# Shaping a minibinder against bacterial dihydrofolate reductase

Dihydrofolate reductase is the enzyme that reduces dihydrofolate to tetrahydrofolate, and the target here is a bacterial form. The site is built from several loops and parts of the neighbouring helices. An 89-residue minibinder meets it mainly with its strands and the loops beside them.

Target sequence: MIRSIIVAQSENRAIGINNTLPWHLPADLKRFKAITMGHHMIMGRKTYESIGNPLPGRTSIVVTRNKDLVFAGCTMAHSLAEAFEIAQNNNDSEAFVIGGAELIKEAINSCDKLYLTTIHQNFEGDTFLDALASDWKETEHVVHAPDDKNAYSYSFITYEK

Starting binder: MKLEKFKEKLKEYLKKVDDSGNFKLFINKEGDFVPFNASFFVDGEKRLISARLKKEEDGEYSVVIFNLYDLDGEFFEDEADEILKKLLN

The two are predicted to dock like this:
């Protein structure tokens, strides 16, 4: 099973401000759906609460230290390793860590693939990704100009180890 | 239109329609543009508003973008137009 991360960042590597995104980029949401459909999505409690419900056609695994916490329609896990094990035991071909920031930072050390959206603008943030280590190799890079629905220039970039 | 009037009208709309009790509104500055990014819940479903106001030469603002969409990136264009009409009245 491929262990993947999917995340969006700004040019200055901001990934959040005040538990929200400093941008709206509908094209990124469409790409996110296309990539994750039919797969397991691994997320923290706050990320799930921000989504509000399980997303159709995708299996939600919520990682929490609270062993008593249960969300309807979700699978609960108590570590990133357990979450990946659940996805593998369900015969998934690829599982995706989607957030929050602390879970993504942990996952970068143990995942095989990174789907990165870079918005080509600096944004104020309170949460940032580190620069990627040199052992991440870029395998795909698609640049998009702004349009009437997407106010920024952005790139969809795939990294593999 | 005055920037503060648009801001207050959007907040009033979100307070009225959001069924979660915890809508989010983030307002930024990008030169002559003021982006507004909101998220809220209607019937348990998350909705996103992306708006951009542009400062014109007379110091008033025009709405250059107003979109309503969901977590799959699907747009609700007719509903967005109706919301915007309410905000501009």
């Amino acid at each position: 099973m491929i262990r993947s991360i999917i995340v969006a960042q700004s040019e200055n590597r901001a990934i959040g401000i005040n538990n929200t995104l400093p941008w709206h980029l509908p094209a990124d949401l469409k790409r996110f759906k296309a990539i994750t459909m039919g797969h397991h999505m691994i997320m923290g409690r706050k990320t799930y609460e921000s989504i509000g419900n399980p997303l159709p056609g995708r299996t939600s695994i919520v990682v929490t230290r609270n062993k008593d916490l249960v969300f309807a329609g979700c699978t609960m896990a108590h570590s990133l390793a357990e979450a990946f094990e659940i996805a593998q035991n369900n015969n998934d071909s690829e599982a995706f860590v989607i957030g929050g920031a602390e879970l993504i930072k942990e996952a970068i050390n143990s995942c095989d693939k990174l789907y990165l959206t870079t918005i080509h603008q600096n944004f104020e943030g309170d949460t940032f990704l580190d620069a990627l280590a040199s052992d991440w190799k870029e395998t795909e890079h698609v640049v998009h100009a702004p349009d009437d629905k997407n106010a920024y220039s952005y790139s969809f970039i795939t990294y593999e180890k | 239109m005055k920037l503060e009037k648009f801001k207050e009208k959007l907040k009033e709309y979100l307070k009225k329609v959001d069924d979660s009790g915890n809508f989010k509104l983030f307002i930024n500055k990008e030169g002559d543009f003021v982006p507004f990014n909101a998220s809220f819940f209607v019937d348990g479903e998350k909705r996103l508003i992306s708006a951009r106001l542009k400062k014109e030469e007379d110091g008033e603002y025009s709405v250059v973008i107003f979109n309503l969409y969901d977590l799959d990136g699907e747009f609700f264009e007719d509903e967005a137009d109706e919301i915007l009409k309410k905000l501009l009245n």

All structures and binding outcomes that follow come from prediction, and none has been measured. Each mutant is compared with the baseline, the best design up to that point. Mutations are always in the binder, and target residues are labelled as such.

## The binder's strands and first helix

The first mutant combines F to Y at position 26 with F to L at position 41, and is predicted to be damaging. In the first strand, F26 lies against target I17 and P22, whereas the tyrosine meets target I17 and T20. In the second strand, F41 covers target I51 and G52, but the smaller leucine makes no lasting contact. Binder K46 also loses its hydrogen bond to target S50. Either mutation could be responsible, and the starting design remains the baseline.

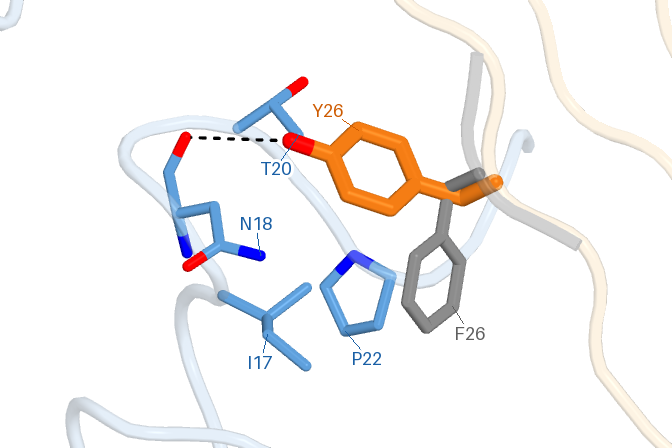
F to Y at position 26, with the old side chain in gray, the new one in orange and target I17, N18, T20 and P22 in blue. Each close-up shows one of several predicted models, with close polar atoms joined by dashes; only those that persist from model to model count as bonds in the text.

E to N at position 8 is predicted to be tolerated. This position lies in the first helix, and neither side chain engages the target, which probably explains why removing the charge matters so little. With nothing gained, E8 stays.

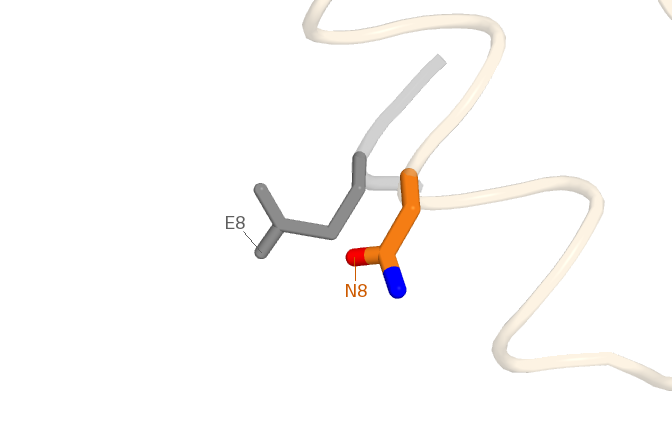
E to N at position 8, with no target residue near enough to be drawn.

Pairing R to F at position 52 with F to Y at position 75 is predicted to be damaging. In the third strand, R52 touches target A151, and the phenylalanine reaches target Y152 as well. Loop residue 75 rests against target P26 and K149 with either ring. Binder N37 gains contact with target W23, while E30 loses its hydrogen bond to target Y152. The added packing brings no net benefit, and neither mutation is kept.

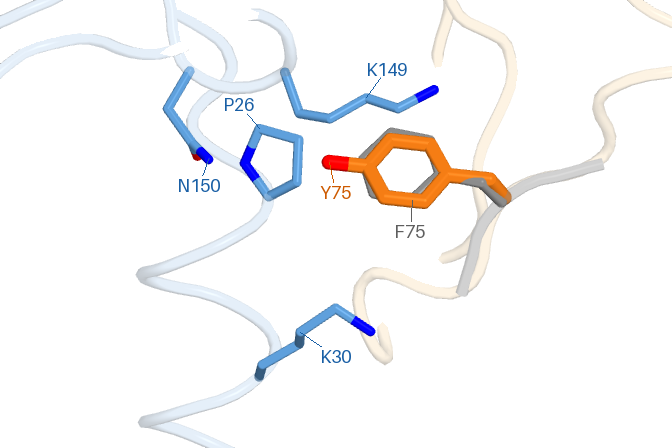
F to Y at position 75, near target P26, K30, K149 and N150.

A damaging result is predicted for E to Y at position 30, in the first strand. The glutamate hydrogen-bonds to target Q121 and Y152, while the tyrosine simply leans on target Q121 and P146. The binder shifts, picking up contacts with target T20, Q121 and F123 but drawing F41 away from target I51 and G52. A bulky ring may be hard to fit here without disturbing the far side of the interface, and the baseline is unchanged.

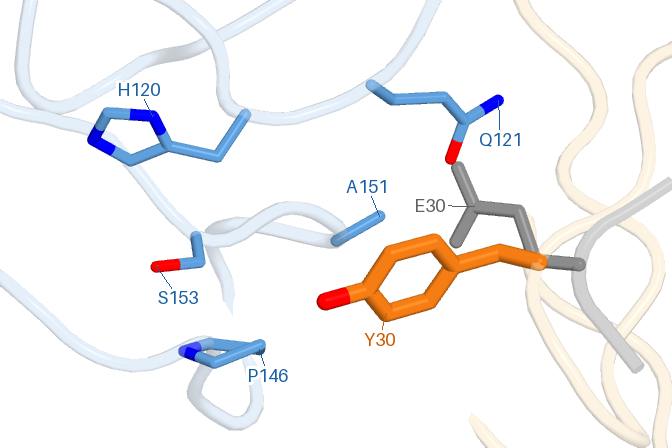
E to Y at position 30, with the old binder laid onto the new pose, near target H120, Q121, P146, A151 and S153.

## The acidic loop and the surface around target H24

E to R at position 74 is predicted to be severely damaging. The loop glutamate only grazes target K30, and the arginine has no persistent partner. Elsewhere, binder N37 gains contacts with target W23 and H24, but the bond from E30 to target Y152 and the contact of F41 with target I51 disappear. So light an original contact hardly explains so large a penalty. A plausible cause is charge, since the mutation puts a positive group near target K30 and K33. E74 is retained.

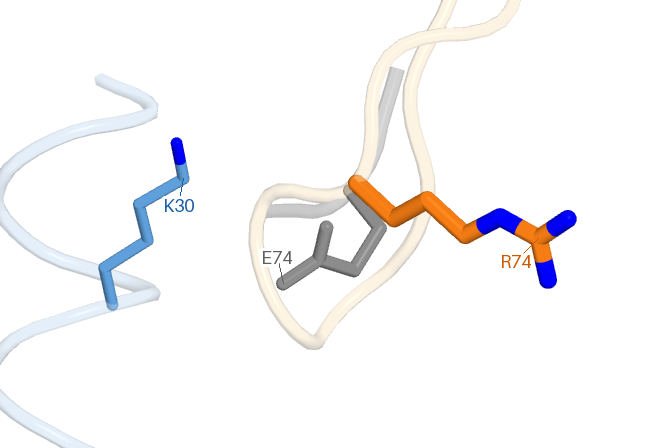
E to R at position 74, beside target K30.

Introducing N to Y at position 37 together with L to Y at position 48 is also predicted to be severely damaging. These residues, in the second and third strands, both touch target H24. The tyrosines preserve that contact, with Y37 adding a hydrogen bond to target Y152 and Y48 reaching target L29. However, binder F26 leaves target I17, and hydrogen bonds from E30 to target Q121 and from K46 to target S50 break. Two large rings around one histidine may pry the surfaces apart, and the pair is discarded.

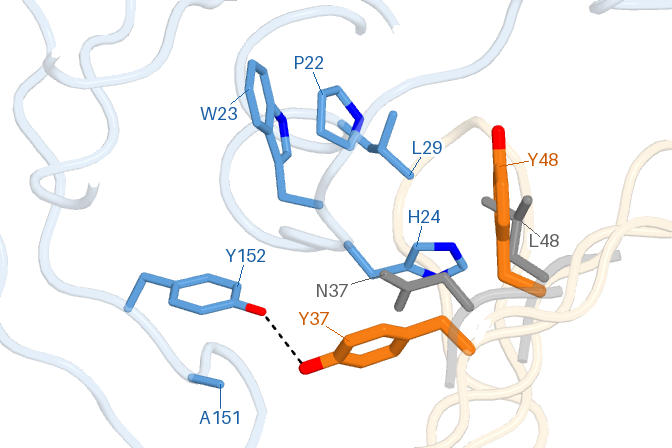
N to Y at position 37 and L to Y at position 48, among target P22, W23, H24, L29, A151 and Y152.

F to Y at position 26 returns alongside E to Q at position 45, and this mutant is predicted to be tolerated. Y26 keeps the phenylalanine's contacts with target I17 and P22. Residue 45, in the third strand, brushes target N53 in either form. The ring at 26 can apparently carry a hydroxyl, which casts suspicion on the leucine at 41 in the first mutant without proving it responsible. The baseline stands.

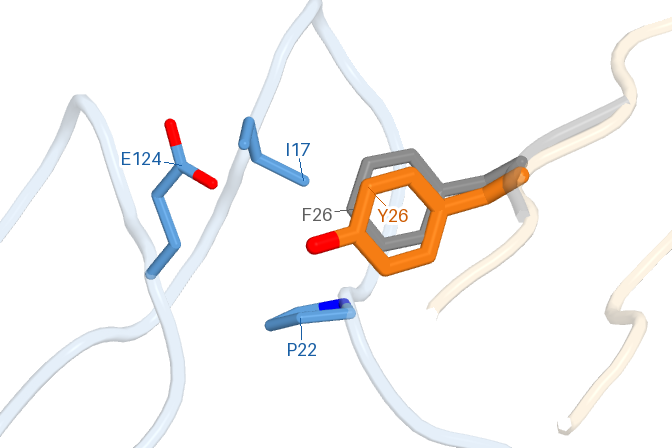
F to Y at position 26, near target I17, P22 and E124.

For F to M at position 75, the prediction is severely damaging. The phenylalanine lies against both target P26 and K149, but the methionine holds only the lysine, and binder Y69 loses its hydrogen bond to target H24. Aromatic rings stack well on proline, and a flexible chain is probably a poor substitute for that flat face. F75 stays.

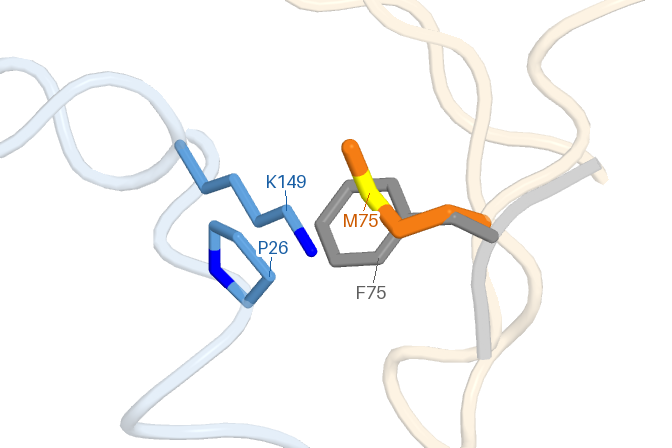
F to M at position 75, beside target P26 and K149.

## The third and fourth strands and their neighbours

I to M at position 65 is predicted to be advantageous. From the fourth strand, isoleucine scarcely reaches target A151, whereas methionine settles against both target K149 and A151. Its longer, unbranched chain seems to close a gap between the strand and this target loop. M65 joins the baseline.

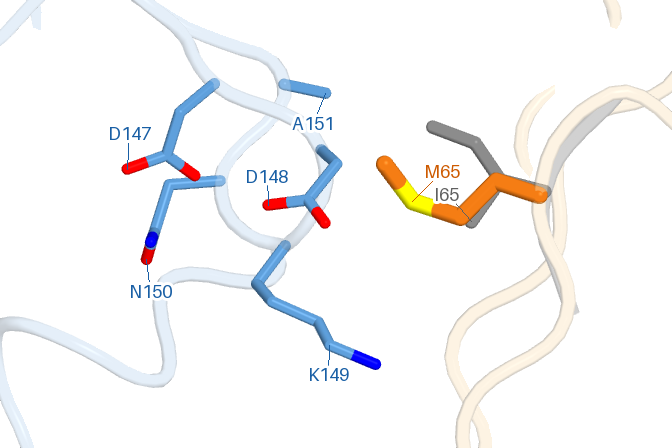
I to M at position 65, facing target D147, D148, K149, N150 and A151.

The combination of K to M at position 46 and L to A at position 48, both in the third strand, is predicted to be severely damaging. K46 hydrogen-bonds to the side chain and backbone of target S50. Methionine has no amino group to do this and merely skims target S50 and I51. L48 lightly touches target H24 and L29, and alanine keeps only a faint contact with the histidine.

The backbone bond from binder I49 to target H24 also goes, although N37 gains a bond to that histidine's backbone and D72 a salt bridge to target K33. The lysine's lost bonds are a likely cost, but the two mutations cannot be separated, and both are dropped.

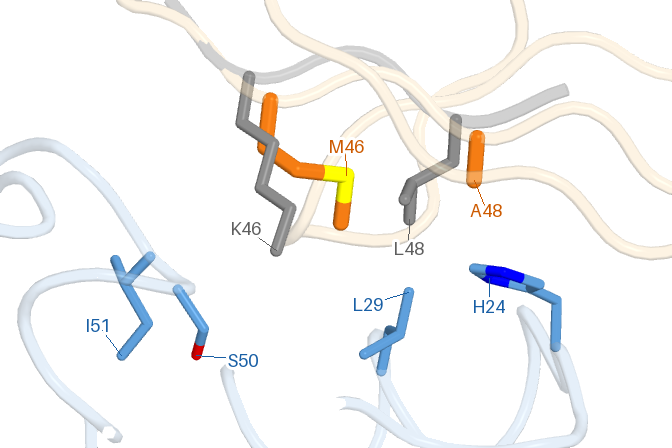
K to M at position 46 and L to A at position 48, near target H24, L29, S50 and I51.

E to K at position 30 is predicted to be damaging. The lysine touches target Q121 but replaces none of the glutamate's hydrogen bonds to target Q121 and Y152. Binder N28 and P35 find new contacts, while Y69 comes away from target H24. As with tyrosine, a larger residue here appears to shift the binder at the expense of a distant contact. The baseline keeps E30.

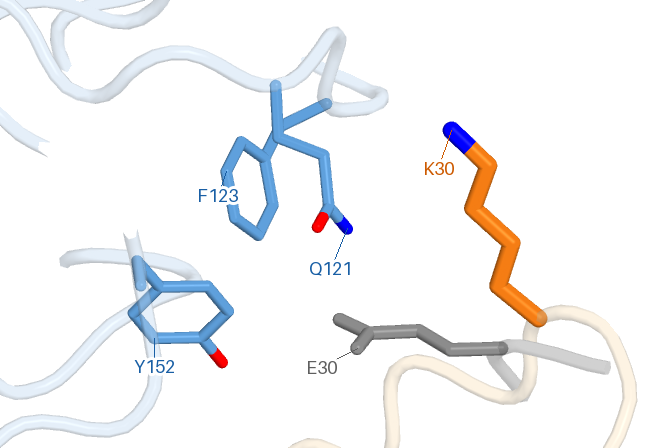
E to K at position 30, near target Q121, F123 and Y152.

Prediction finds S to T at position 50 tolerated. The serine, in the third strand, sits against target H24, and the threonine touches it more lightly. Binder I49 and Y69 both lose hydrogen bonds to the histidine with little overall effect, which suggests that these particular bonds are dispensable. The mutation is not adopted.

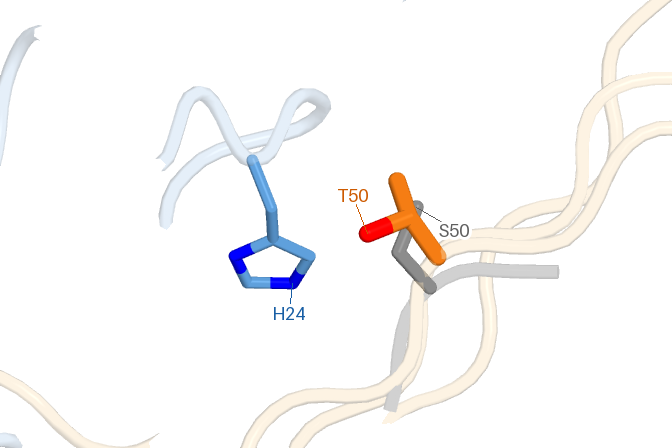
S to T at position 50, beside target H24.

Together, E to D at position 30 and Y to M at position 69 are predicted to be advantageous. The shorter aspartate gives up the bonds to target Q121 and Y152 and only just reaches the glutamine. In the fourth strand, methionine keeps the tyrosine's packing against target P26 and L29 but releases target H24.

Binder N28 now meets target F123, P35 meets target Y152, and N37 bonds to the backbone of target H24. The backbone bond from I49 to that histidine and the salt bridge from E77 to target K149 are lost. Less bulk may let the binder seat itself better, though neither mutation can be credited alone. Both enter the baseline.

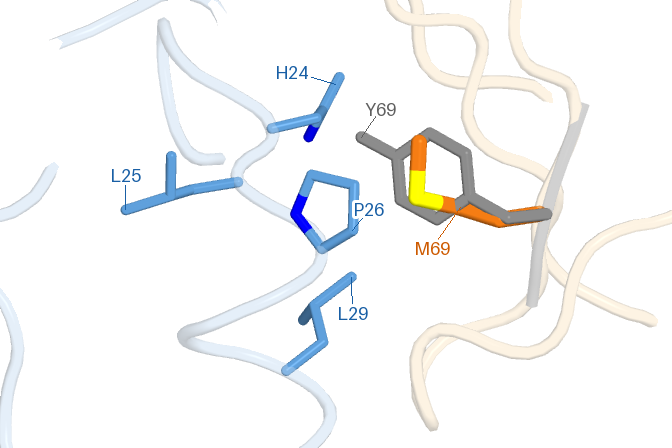
Y to M at position 69, near target H24, L25, P26 and L29.

## The target's loops and basic patch

F to I at position 26 is predicted to be damaging. In this baseline the phenylalanine spans target I17, T20 and P22, while isoleucine reaches only T20. Some polar contacts rearrange elsewhere, and binder M65 loses touch with target D148. Given that tyrosine can be tolerated, the position seems to need the breadth of an aromatic ring, which hydrophobicity alone does not supply. F26 remains.

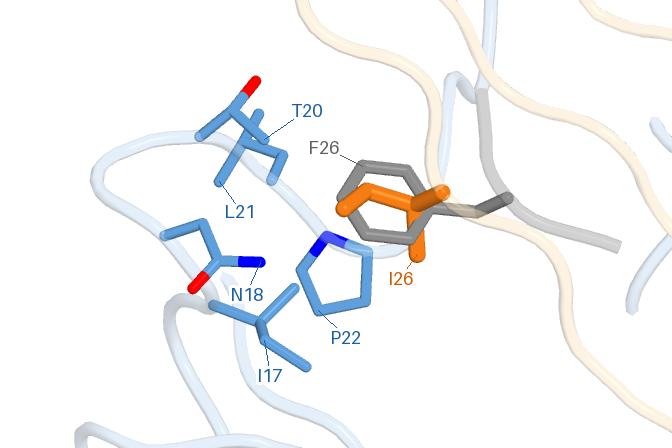
F to I at position 26, against target I17, N18, T20, L21 and P22.

Severe damage is predicted for D to Y at position 72. The loop aspartate lies against target K33 and forms a salt bridge with target R58. The tyrosine instead contacts target L55 and P56, and its backbone bonds to target K33. Binder E74 loses its salt bridge to that lysine, although E77 regains one with target K149. New packing apparently cannot replace negative charge at this basic patch, so D72 stays.

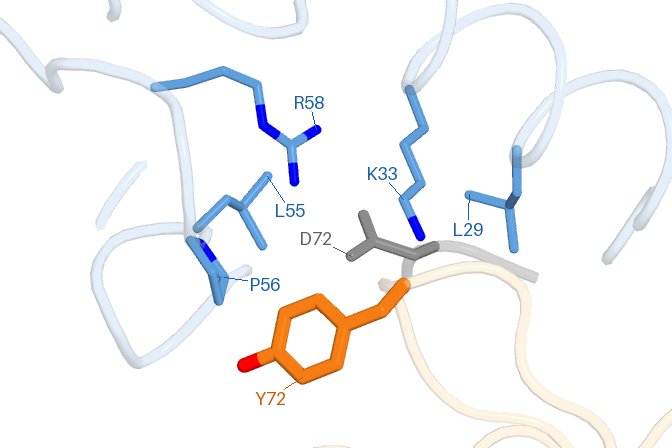
D to Y at position 72, among target L29, K33, L55, P56 and R58.

P to V at position 35, in the second strand, is predicted to be advantageous. Proline touches target Y152, and valine extends the contact to target A151. Binder N37 gains a hydrogen bond to the backbone of target P22, while S50 loses one to the backbone of target H24. Valine suits strands and has the backbone NH that proline lacks, so it may improve both local geometry and packing. V35 is carried forward.

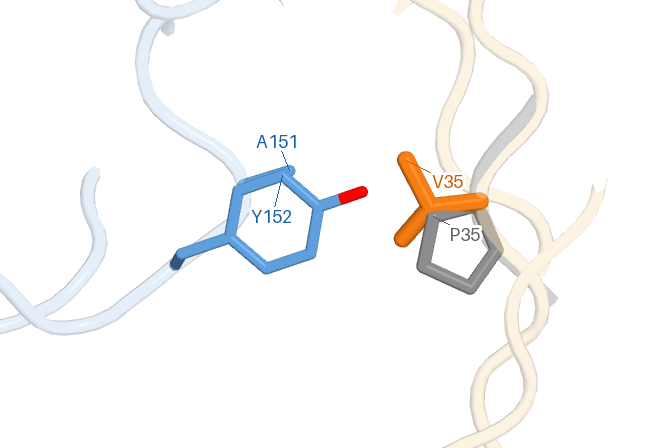
P to V at position 35, beside target A151 and Y152.

N to V at position 67 is predicted to be tolerated. This fourth-strand asparagine hydrogen-bonds to the backbone of target K149, and valine makes a nonpolar contact with the same residue. Binder N28 adds a bond to target Y152, and F75 reaches target K30. The exchange seems roughly even, and the baseline keeps N67.

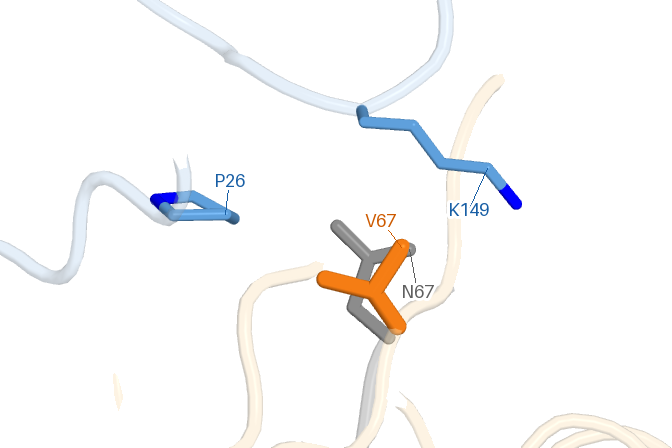
N to V at position 67, near target P26 and K149.

N to E at position 28 combined with M to R at position 69 is predicted to be severely damaging. In the baseline, first-strand N28 rests on target F123, and M69 on target P26 and L29. The mutant cannot be placed reliably on the target, so its contacts are unknown. Both mutations bring charge to nonpolar partners, which may be the difficulty, but their shares cannot be told apart. Neither is kept.

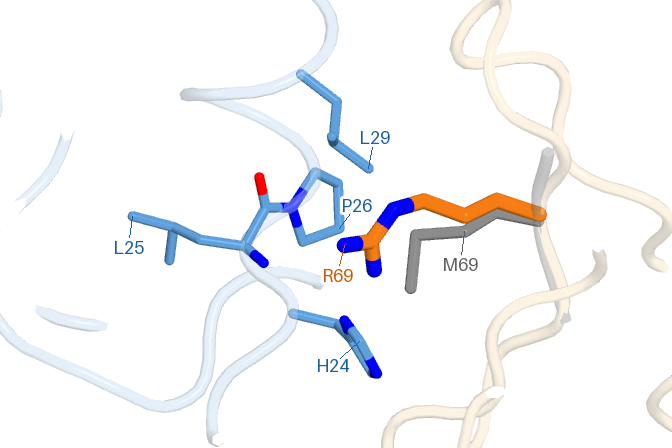
M to R at position 69, with the mutant laid onto the earlier design's pose, near target H24, L25, P26 and L29.

## The complete interface

The best design carries four mutations: E to D at position 30, P to V at position 35, I to M at position 65 and Y to M at position 69. It is predicted to bind far better than the starting design, and its interface is modelled with confidence.

Final binder: MKLEKFKEKLKEYLKKVDDSGNFKLFINKDGDFVVFNASFFVDGEKRLISARLKKEEDGEYSVVMFNLMDLDGEFFEDEADEILKKLLN

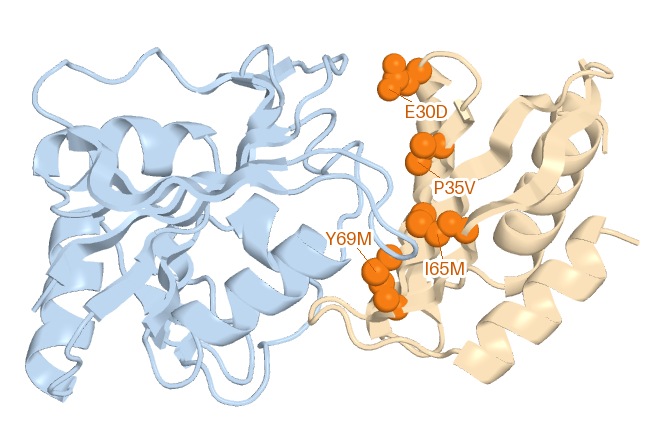
The whole final complex, with the target in pale blue, the binder in pale orange and side chains that differ from the start as orange spheres.

## What this target asks of a binder

The predictions favor aromatic rings at binder position 26, across target I17, T20 and P22, and at position 75, against target P26 and K149. They favor methionine at 65 and valine at 35 to fill the space beside the target loop from D148 to Y152. Methionine at 69, covering target P26 and L29, is favored in combination with a short aspartate at 30.

The favored polar features are acidic residues at binder positions 72 and 74, facing target K30, K33 and R58. Evidence from paired mutations also supports keeping K46 bonded to target S50, F41 against target G52, and N37 and L48 around target H24.

The predictions argue against removing or reversing the loop's negative charges, replacing the rings at 26 or 75 with aliphatic chains, and placing tyrosine or lysine at 30. They also disfavor crowding target H24 with tyrosines at both 37 and 48, or introducing glutamate at 28 together with arginine at 69. Throughout, a new contact is best judged alongside what it displaces elsewhere in the interface.